The target is a heavy metal-binding domain-containing protein from Betaproteobacteria.

Target sequence: MLLITTPALPEGLVVKKAWSLVSVTQAIQISRKTVAQSLGGLFTGTNDRDEFKEALRDLAAKAPAQANAITGIQSSSTSQQFANGTFLYLTLIGTPVFYEERKE

Starting minibinder sequence: SPFPFEVLLLPPGAREPMFFVQIDGGGEASVEYVDANNRSRVLARKQVSAKSEREARRVLKEMLREAAREHPEYAEELEKLIRLL

The two are predicted to dock like this:
Amino acid sequence: MLLITTPALPEGLVVKKAWSLVSVTQAIQISRKTVAQSLGGLFTGTNDRDEFKEALRDLAAKAPAQANAITGIQSSSTSQQFANGTFLYLTLIGTPVFYEERKE
Amino acid sequence: SPFPFEVLLLPPGAREPMFFVQIDGGGEASVEYVDANNRSRVLARKQVSAKSEREARRVLKEMLREAAREHPEYAEELEKLIRLL
Repeated sequence: MLLITTPALPEGLVVKKAWSLVSVTQAIQISRKTVAQSLGGLFTGTNDRDEFKEALRDLAAKAPAQANAITGIQSSSTSQQFANGTFLYLTLIGTPVFYEERKE
Repeated sequence: SPFPFEVLLLPPGAREPMFFVQIDGGGEASVEYVDANNRSRVLARKQVSAKSEREARRVLKEMLREAAREHPEYAEELEKLIRLL
């Protein structure tokens, strides 16, 4: 499955079908990661587990079985304070599509 | 300002290896191999100043070609990503 942040597919691919947006939200405890690594739109490996890459896998799993791509992926985040710490909530949204290769 | 761009090639099945290709908001372009346990290996990284989607795609294609030459073990999948950009 292709996951891409742009709303259009790359040159050479044609959308045949599109579905409603899918979304996922993942909670990240800030005390274990720096804010810059959590909020920069990129999650680089400060440990063996990258919550952004896990959120992308979870988003892909919400797509309809016929979909072979999710386009226009956007991320947003918000923080919430609780008695046991501060959590960053990372939300991903995207549009599932079925694409085919264009003739050359 | 740099054009953010992210592409992920995820094969069928949960917890499959993937390639993560991006330009972040600060203009750092990277190509990563990510294993089934989400452990990543950076195959290429450089600072870029792509200002448009077209420039971003061109820069990432060039980086992917360089990474494929330097990492023959990933060349087939990296060449597939070039065709998707």

All structures and outcomes described here are computed rather than measured, with each design judged at its predicted interface.

## Step 1: N38G

Asn38, in the binder's fourth strand, hydrogen-bonds to Glu54 and Arg57 on a target helix. With glycine in its place, the design ranks lower than the starting sequence, which remains the reference, the design to beat. No reliable complex is predicted. Glycine removes an amide that can both donate and accept hydrogen bonds, and probably an anchor with it.

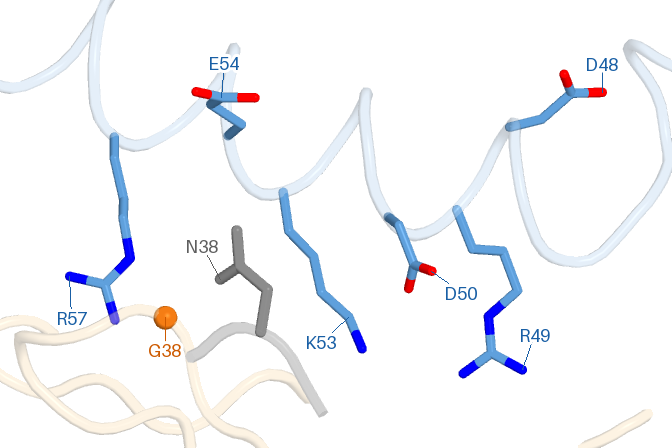
N38G near target Lys53, Glu54 and Arg57, with the old side chain in gray, the new one in orange and target residues in blue. Dashes in these pictures mark polar contacts in a single prediction; the discussion ignores those that don't recur across predictions.

## Step 2: E16G

The binder's loop residue Glu16 hydrogen-bonds through its backbone to target Arg57. Computed binding goes up with glycine, and this design becomes the reference. The backbone bond survives, while binder Ala14 and Arg15 now rest against that arginine and Arg15 forms a salt bridge with target Asp58. Glycine's flexibility may let the loop settle closer to the helix.

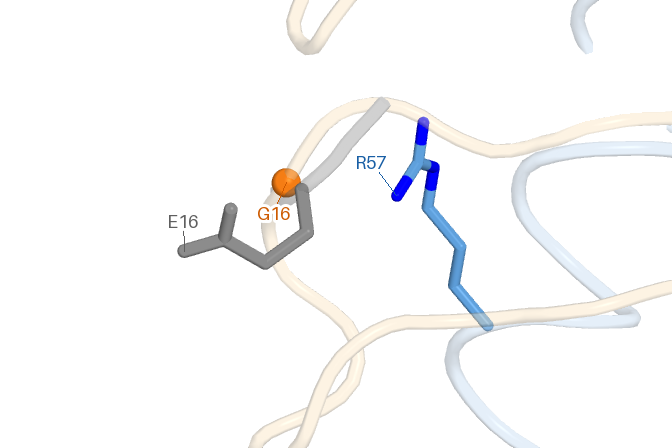
E16G beside target Arg57.

## Step 3: D24N

Asp24, in the binder's second strand, has no consistent contact with the target. Changing it to asparagine leaves the ranking essentially unchanged, and the reference stands. Asn24 lies against target Phe43, but binder Ala14 loses contact with target Arg57. The negative charge appears to matter little here.

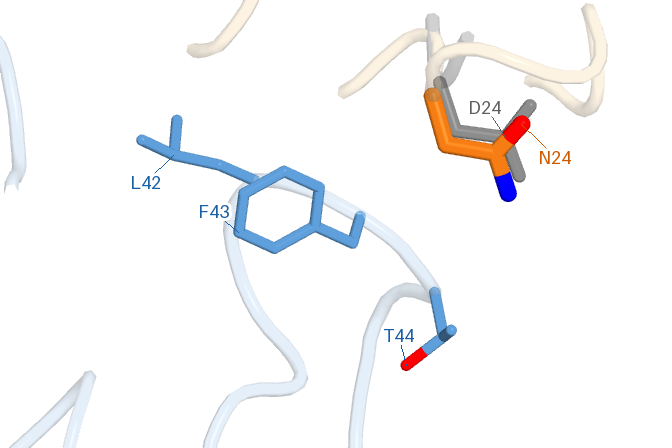
D24N with target Leu42, Phe43 and Thr44.

## Step 4: R57Q

The binder has its own Arg57, in its first helix, which hydrogen-bonds to target Thr6 and leans on target Pro10. The glutamine variant ranks lower and is set aside. It still touches Pro10 but loses the hydrogen bond, and binder Leu84 parts from target Leu2. A shorter polar side chain may fit this site less well.

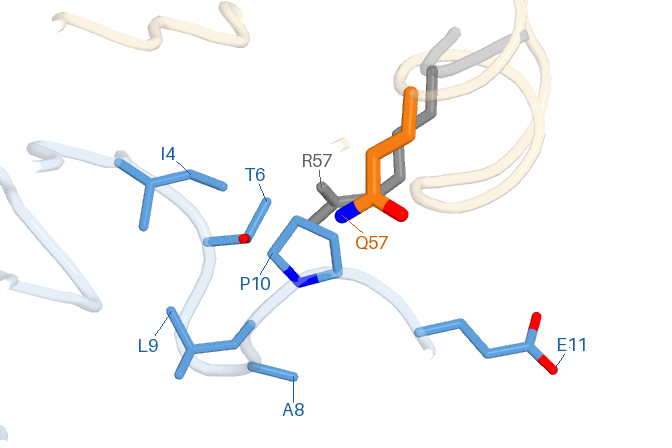
Binder R57Q near target Ile4, Thr6 and Pro10.

## Step 5: L9W and G16W

Leu9, in the binder's first strand, only grazes target Met1, while Gly16 makes the loop's backbone bond to target Arg57. With tryptophan at both, the design ranks far lower and is discarded. No dependable pose emerges. A bulky ring could disturb the loop that glycine suited, but the two substitutions cannot be separated.

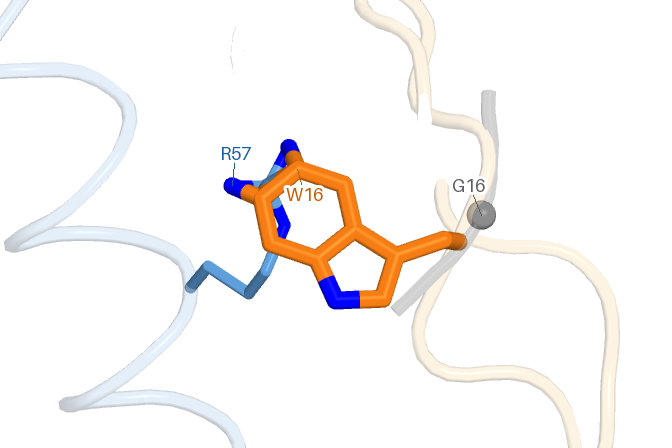
G16W beside target Arg57.

## Step 6: L10F

Binder Leu10 pairs its backbone with target Met1 and sets its side chain against target Leu3. Phenylalanine leaves computed binding about level, so the reference is kept. Phe10 holds no consistent contact, although binder Phe20 gains one with target Leu56. The contacts do not readily explain why losing the pairing costs so little.

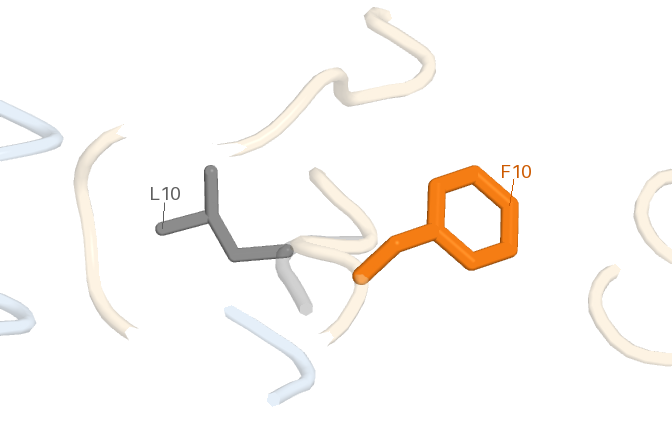
L10F, with the old binder overlaid on the new pose and no target residue near enough to draw.

## Step 7: L9V, Q22S and E53Y

Binder Leu9 and Gln22 merely brush target Met1 and Arg49, respectively, while Glu53, in the binder's first helix, rests on target Thr6. Computed binding goes down sharply when all three change, and none is retained. The complex cannot be placed with confidence. Tyrosine replaces the residue with the firmest contact, making it a suspect, though its effect is not isolated.

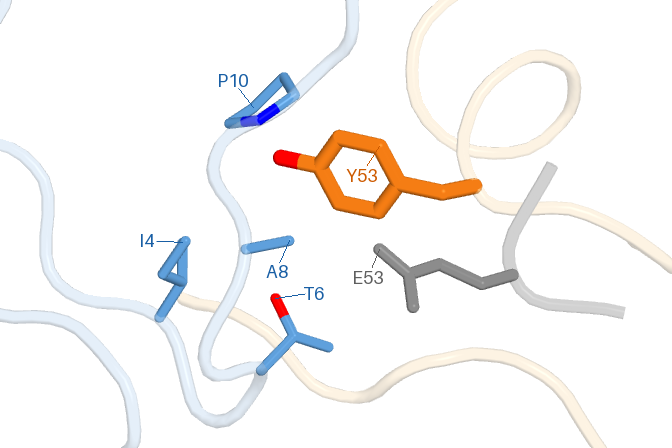
E53Y near target Ile4, Thr6, Ala8 and Pro10.

## Step 8: E32P

Glu32, in the binder's third strand, forms salt bridges with target Arg49 and Lys53. The proline variant ranks far lower and is dropped. It yields no trustworthy pose. Proline removes the charge and also lacks the backbone NH used in strand pairing, so the damage may extend to the binder's own sheet.

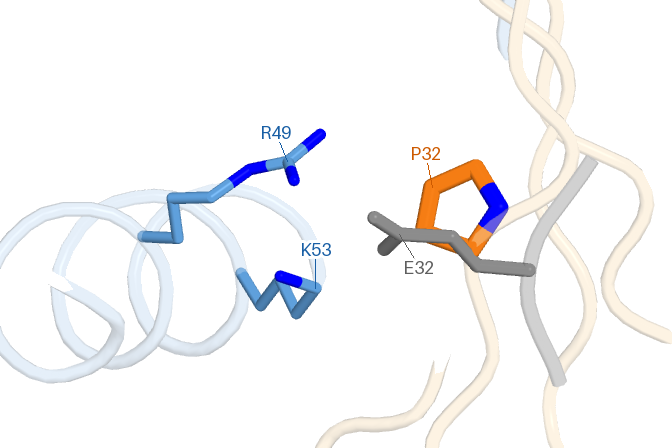
E32P overlaid on the earlier design's pose, with target Arg49 and Lys53.

## Step 9: R57K

Lysine replaces binder Arg57, the residue that bonds to target Thr6 and touches Pro10. Computed binding goes down steeply, leaving the reference in place. No reliable complex is found. Positive charge alone is apparently insufficient, and the shape of the side chain may matter more.

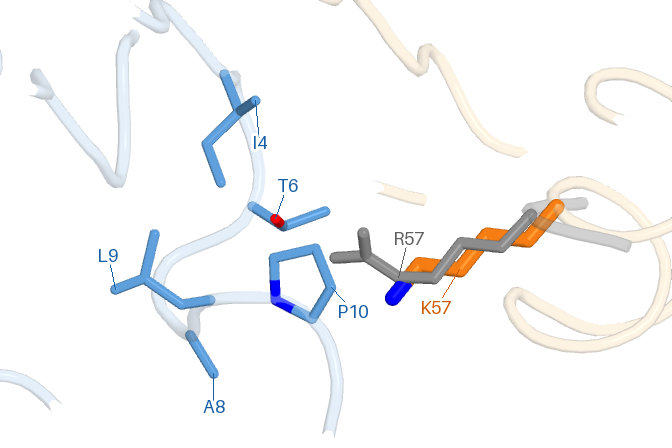
Binder R57K near target Ile4, Thr6 and Pro10.

## Step 10: F5L, L8V and L10F

These substitutions all lie in the binder's first strand. Phe5 contacts target Ile4 and Thr6, Leu8 pairs with target Leu3 and touches Leu56, and Leu10 pairs with target Met1 and touches Leu3. The design ranks higher, and all three enter the reference.

Leu5 makes only light contact, and Val8 keeps its backbone pairing while giving up its packing. Phe10 stays paired and now spreads across target Leu3, Leu56, Arg57 and Ala60. Binder Glu6 also picks up target Leu42. Since L10F alone was neutral, the gain requires at least one companion substitution; perhaps the smaller, strand-favoring valine makes room for the ring.

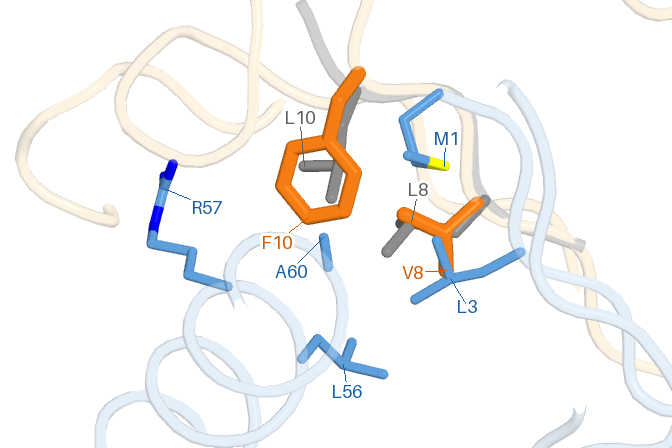
L10F and L8V with target Met1, Leu3, Leu56, Arg57 and Ala60.

## Step 11: N38R

Binder Asn38 now lies against target Lys53 as well as bonding to Glu54 and Arg57. With arginine here, computed binding goes down, and asparagine stays. Arg38 forms a salt bridge with target Glu54 but brings its positive charge close to target Arg57, and binder Phe10 loses target Leu56. Repulsion and the lost hydrogen bond to that arginine plausibly outweigh the new ion pair.

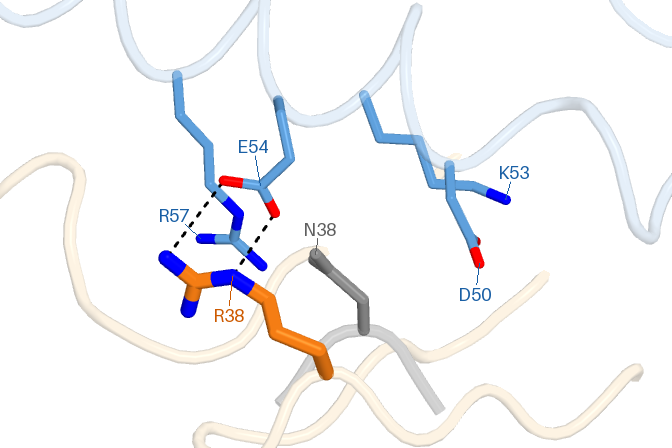
N38R with target Asp50, Lys53, Glu54 and Arg57.

## Step 12: N38H

Histidine next replaces the same asparagine, which links target Glu54 and Arg57. This variant ranks far lower and is also rejected. His38 bonds to Glu54 but not to Arg57, and binder Phe10 again leaves target Leu56. Taken with glycine and arginine, this suggests that the site prefers a compact amide serving both charges, although the contacts do not explain why histidine fares worst.

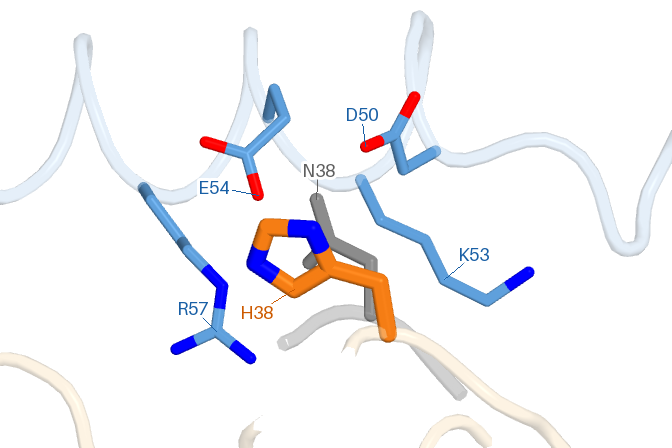
N38H with target Asp50, Lys53, Glu54 and Arg57.

## Step 13: E6M

Glu6, in the binder's first strand, pairs with target Thr5, touches target Leu42 and bonds to that leucine's backbone. Computed binding goes up with methionine, which is carried forward. Met6 keeps the strand pairing and nestles among target Thr5, Leu42, Phe43, Phe52 and Leu56. A flexible nonpolar chain probably suits this largely hydrophobic patch better than a carboxylate, even at the price of the bond to Leu42.

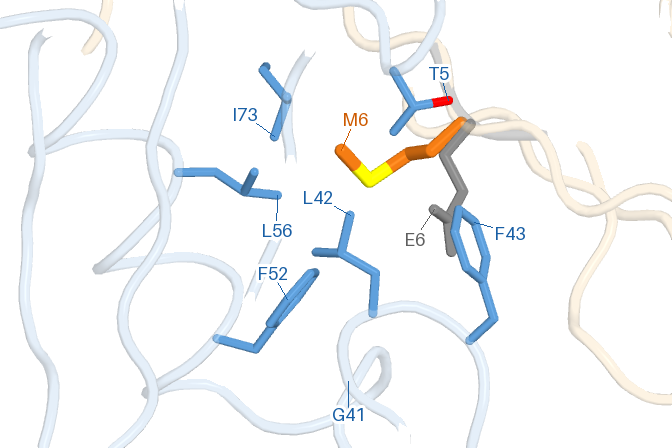
E6M near target Thr5, Leu42, Phe43, Phe52 and Leu56.

## Step 14: V34E and L85H

Val34, in the binder's third strand, rests on target Lys53, while the binder's terminal Leu85 skims target Ile4 and Pro10. The double variant ranks far lower and is not kept. Glu34 forms a salt bridge with target Arg57, and His85 has no stable contact. Meanwhile, binder Asp35 and Asn38 lose their bonds to that arginine, and Asn38 also releases target Glu54. The new carboxylate may divert the arginine from its partners, though a contribution from L85H cannot be excluded.

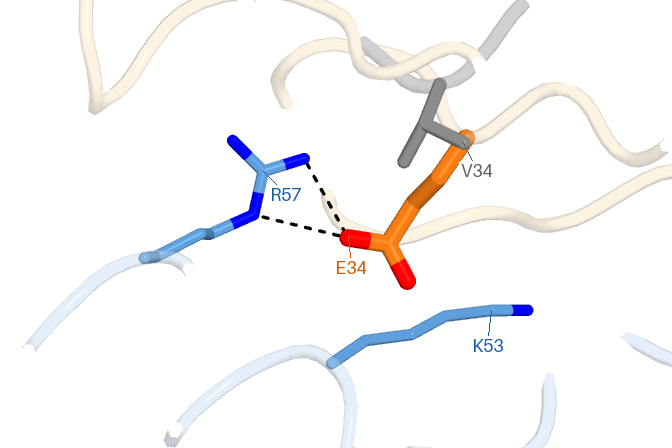
V34E with target Lys53 and Arg57.

## Step 15: L9F and M18F

Binder Leu9 is in slight contact with target Met1, and Met18, in the second strand, lies against target Arg57. With phenylalanine at both, the design ranks higher and becomes the reference.

Phe9 remains peripheral, whereas Phe18 covers target Lys53, Leu56 and Arg57. Binder Val8 gains packing on target Leu3 and Leu56, while binder Met6 loses target Phe52 and Leu56, and binder Arg57 no longer bonds to target Thr6. A ring should fit well against leucine and the aliphatic stems of lysine and arginine, so M18F is the likelier contributor, but it is not tested alone.

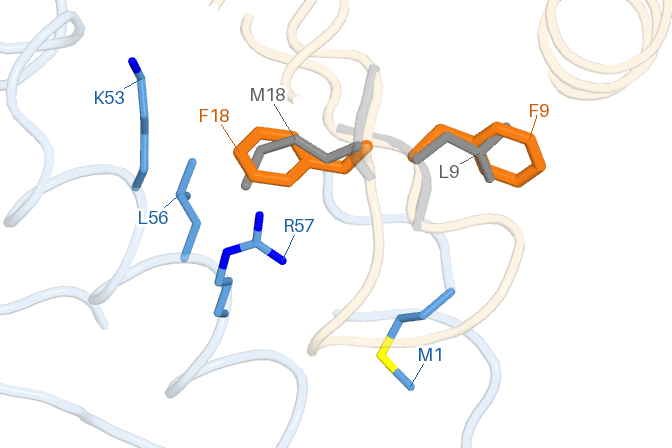
M18F and L9F with target Met1, Lys53, Leu56 and Arg57.

## Step 16: D24S

In this reference, binder Asp24 touches target Phe43. Serine makes no appreciable difference to the ranking and is not adopted. The contact disappears, as do binder Pro4's contact with Phe43 and binder Gln22's hydrogen bond to target Asn47. As with D24N, the result suggests a tolerant edge of the interface.

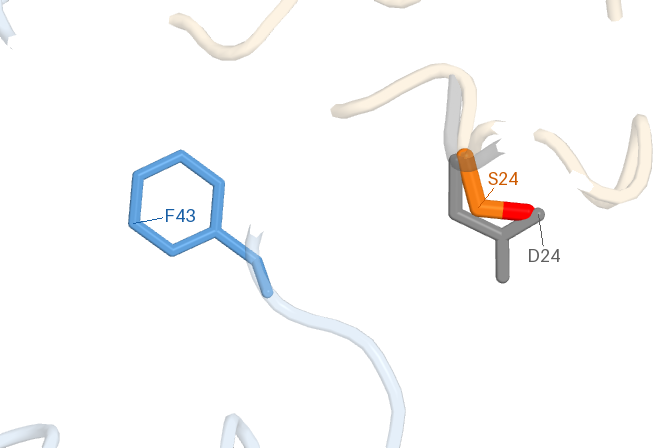
D24S beside target Phe43.

## Step 17: V8M and D35E

Binder Val8 pairs with target Leu3 and packs against Leu3 and Leu56, while Asp35, in the third strand, bonds through its backbone to target Arg57. Lengthening both side chains makes computed binding go down, so the reference holds. Both positions keep their contacts, but binder Phe18 loses target Leu56 and binder Ser40 loses its hydrogen bond to target Lys53. Methionine may crowd the ring off Leu56, although either substitution could be responsible.

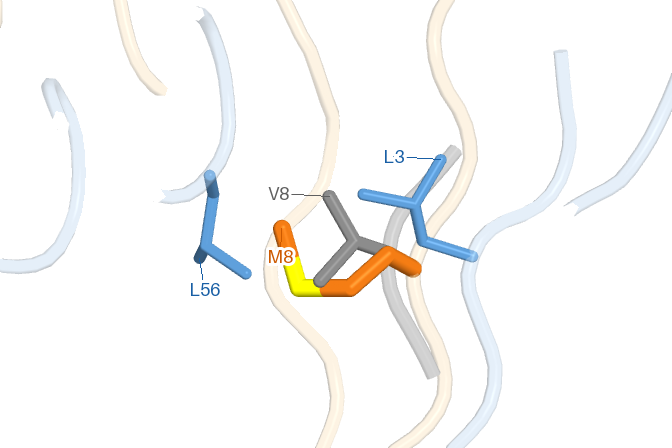
V8M with target Leu3 and Leu56.

## Step 18: R57L

Binder Arg57 now only rests on target Pro10. The leucine variant ranks about level with the reference, and arginine is retained. Leu57 contacts target Ile4 instead, amid scattered gains and losses elsewhere. Nonpolar packing may compensate in a way that glutamine and lysine did not, although those were tried when the arginine still bonded to target Thr6.

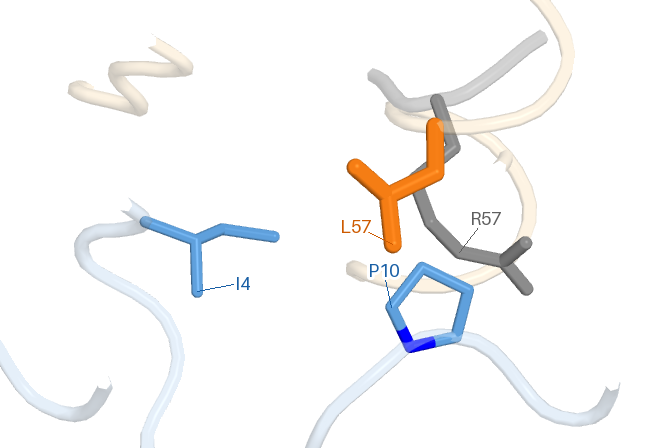
Binder R57L with target Ile4 and Pro10.

## Step 19: L5E, G16Q and E53Y

Binder Leu5 lies on target Ile4, Gly16 makes its backbone bond to target Arg57, and Glu53 touches target Thr6. Computed binding goes down substantially with these three substitutions, and none is carried forward.

The binder shifts on the target. Glu5 makes only glancing contacts, Gln16 trades the backbone bond for packing, and Tyr53 reaches target Pro10 and Leu13. Binder Met6 also loses its pairing with target Thr5. Weakened strand pairing is a plausible cause, but it cannot be assigned to one substitution.

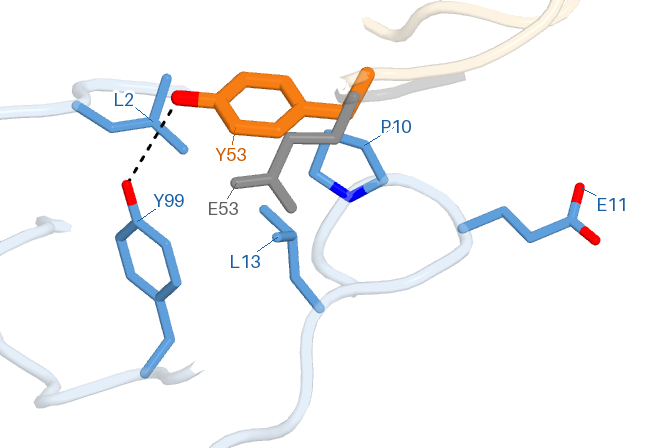
E53Y, with the old binder overlaid on the new pose, near target Pro10, Leu13 and Tyr99.

## The final design and the target's preferences

The best design is that of step 15, carrying F5L, E6M, L8V, L9F, L10F, E16G and M18F. It ranks far higher than the starting design, and its interface is predicted with confidence.

Final sequence: SPFPLMVVFFPPGARGPFFFVQIDGGGEASVEYVDANNRSRVLARKQVSAKSEREARRVLKEMLREAAREHPEYAEELEKLIRLL

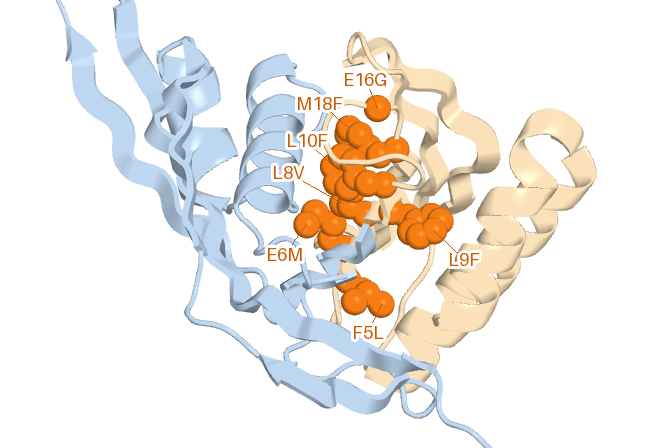
The final complex, with the target in pale blue, the binder in pale orange and side chains that differ from the start as orange spheres.

The predictions favor a binder strand whose positions 6, 8 and 10 pair with target Thr5, Leu3 and Met1 and carry nonpolar side chains. Methionine suits position 6, beside target Leu42 and Phe43. Valine at 8 and phenylalanines at 10 and 18, each introduced alongside other substitutions, join binder Phe20 in covering the surface around target Leu56.

On the target helix, the predictions favor preserving the polar network around Glu54 and Arg57. Binder Asn38 bonds to both, the backbones of Gly16 and Asp35 hold the arginine, and binder Arg15 forms salt bridges with target Glu54 and Asp58. Binder position 24 tolerates the small polar residues tried, and binder position 57 accepts arginine or, in the later design, leucine.

The predictions argue against glycine, arginine or histidine at binder position 38, proline at 32, and lysine or glutamine at 57. Larger residues at 16, tyrosine at 53 and glutamate at 5 or 34 also warrant caution, though they appear only in combinations. Overall, they favor nonpolar packing along an intact strand pairing, and disfavor new salt bridges that come at the expense of the hydrogen bonds to target Arg57.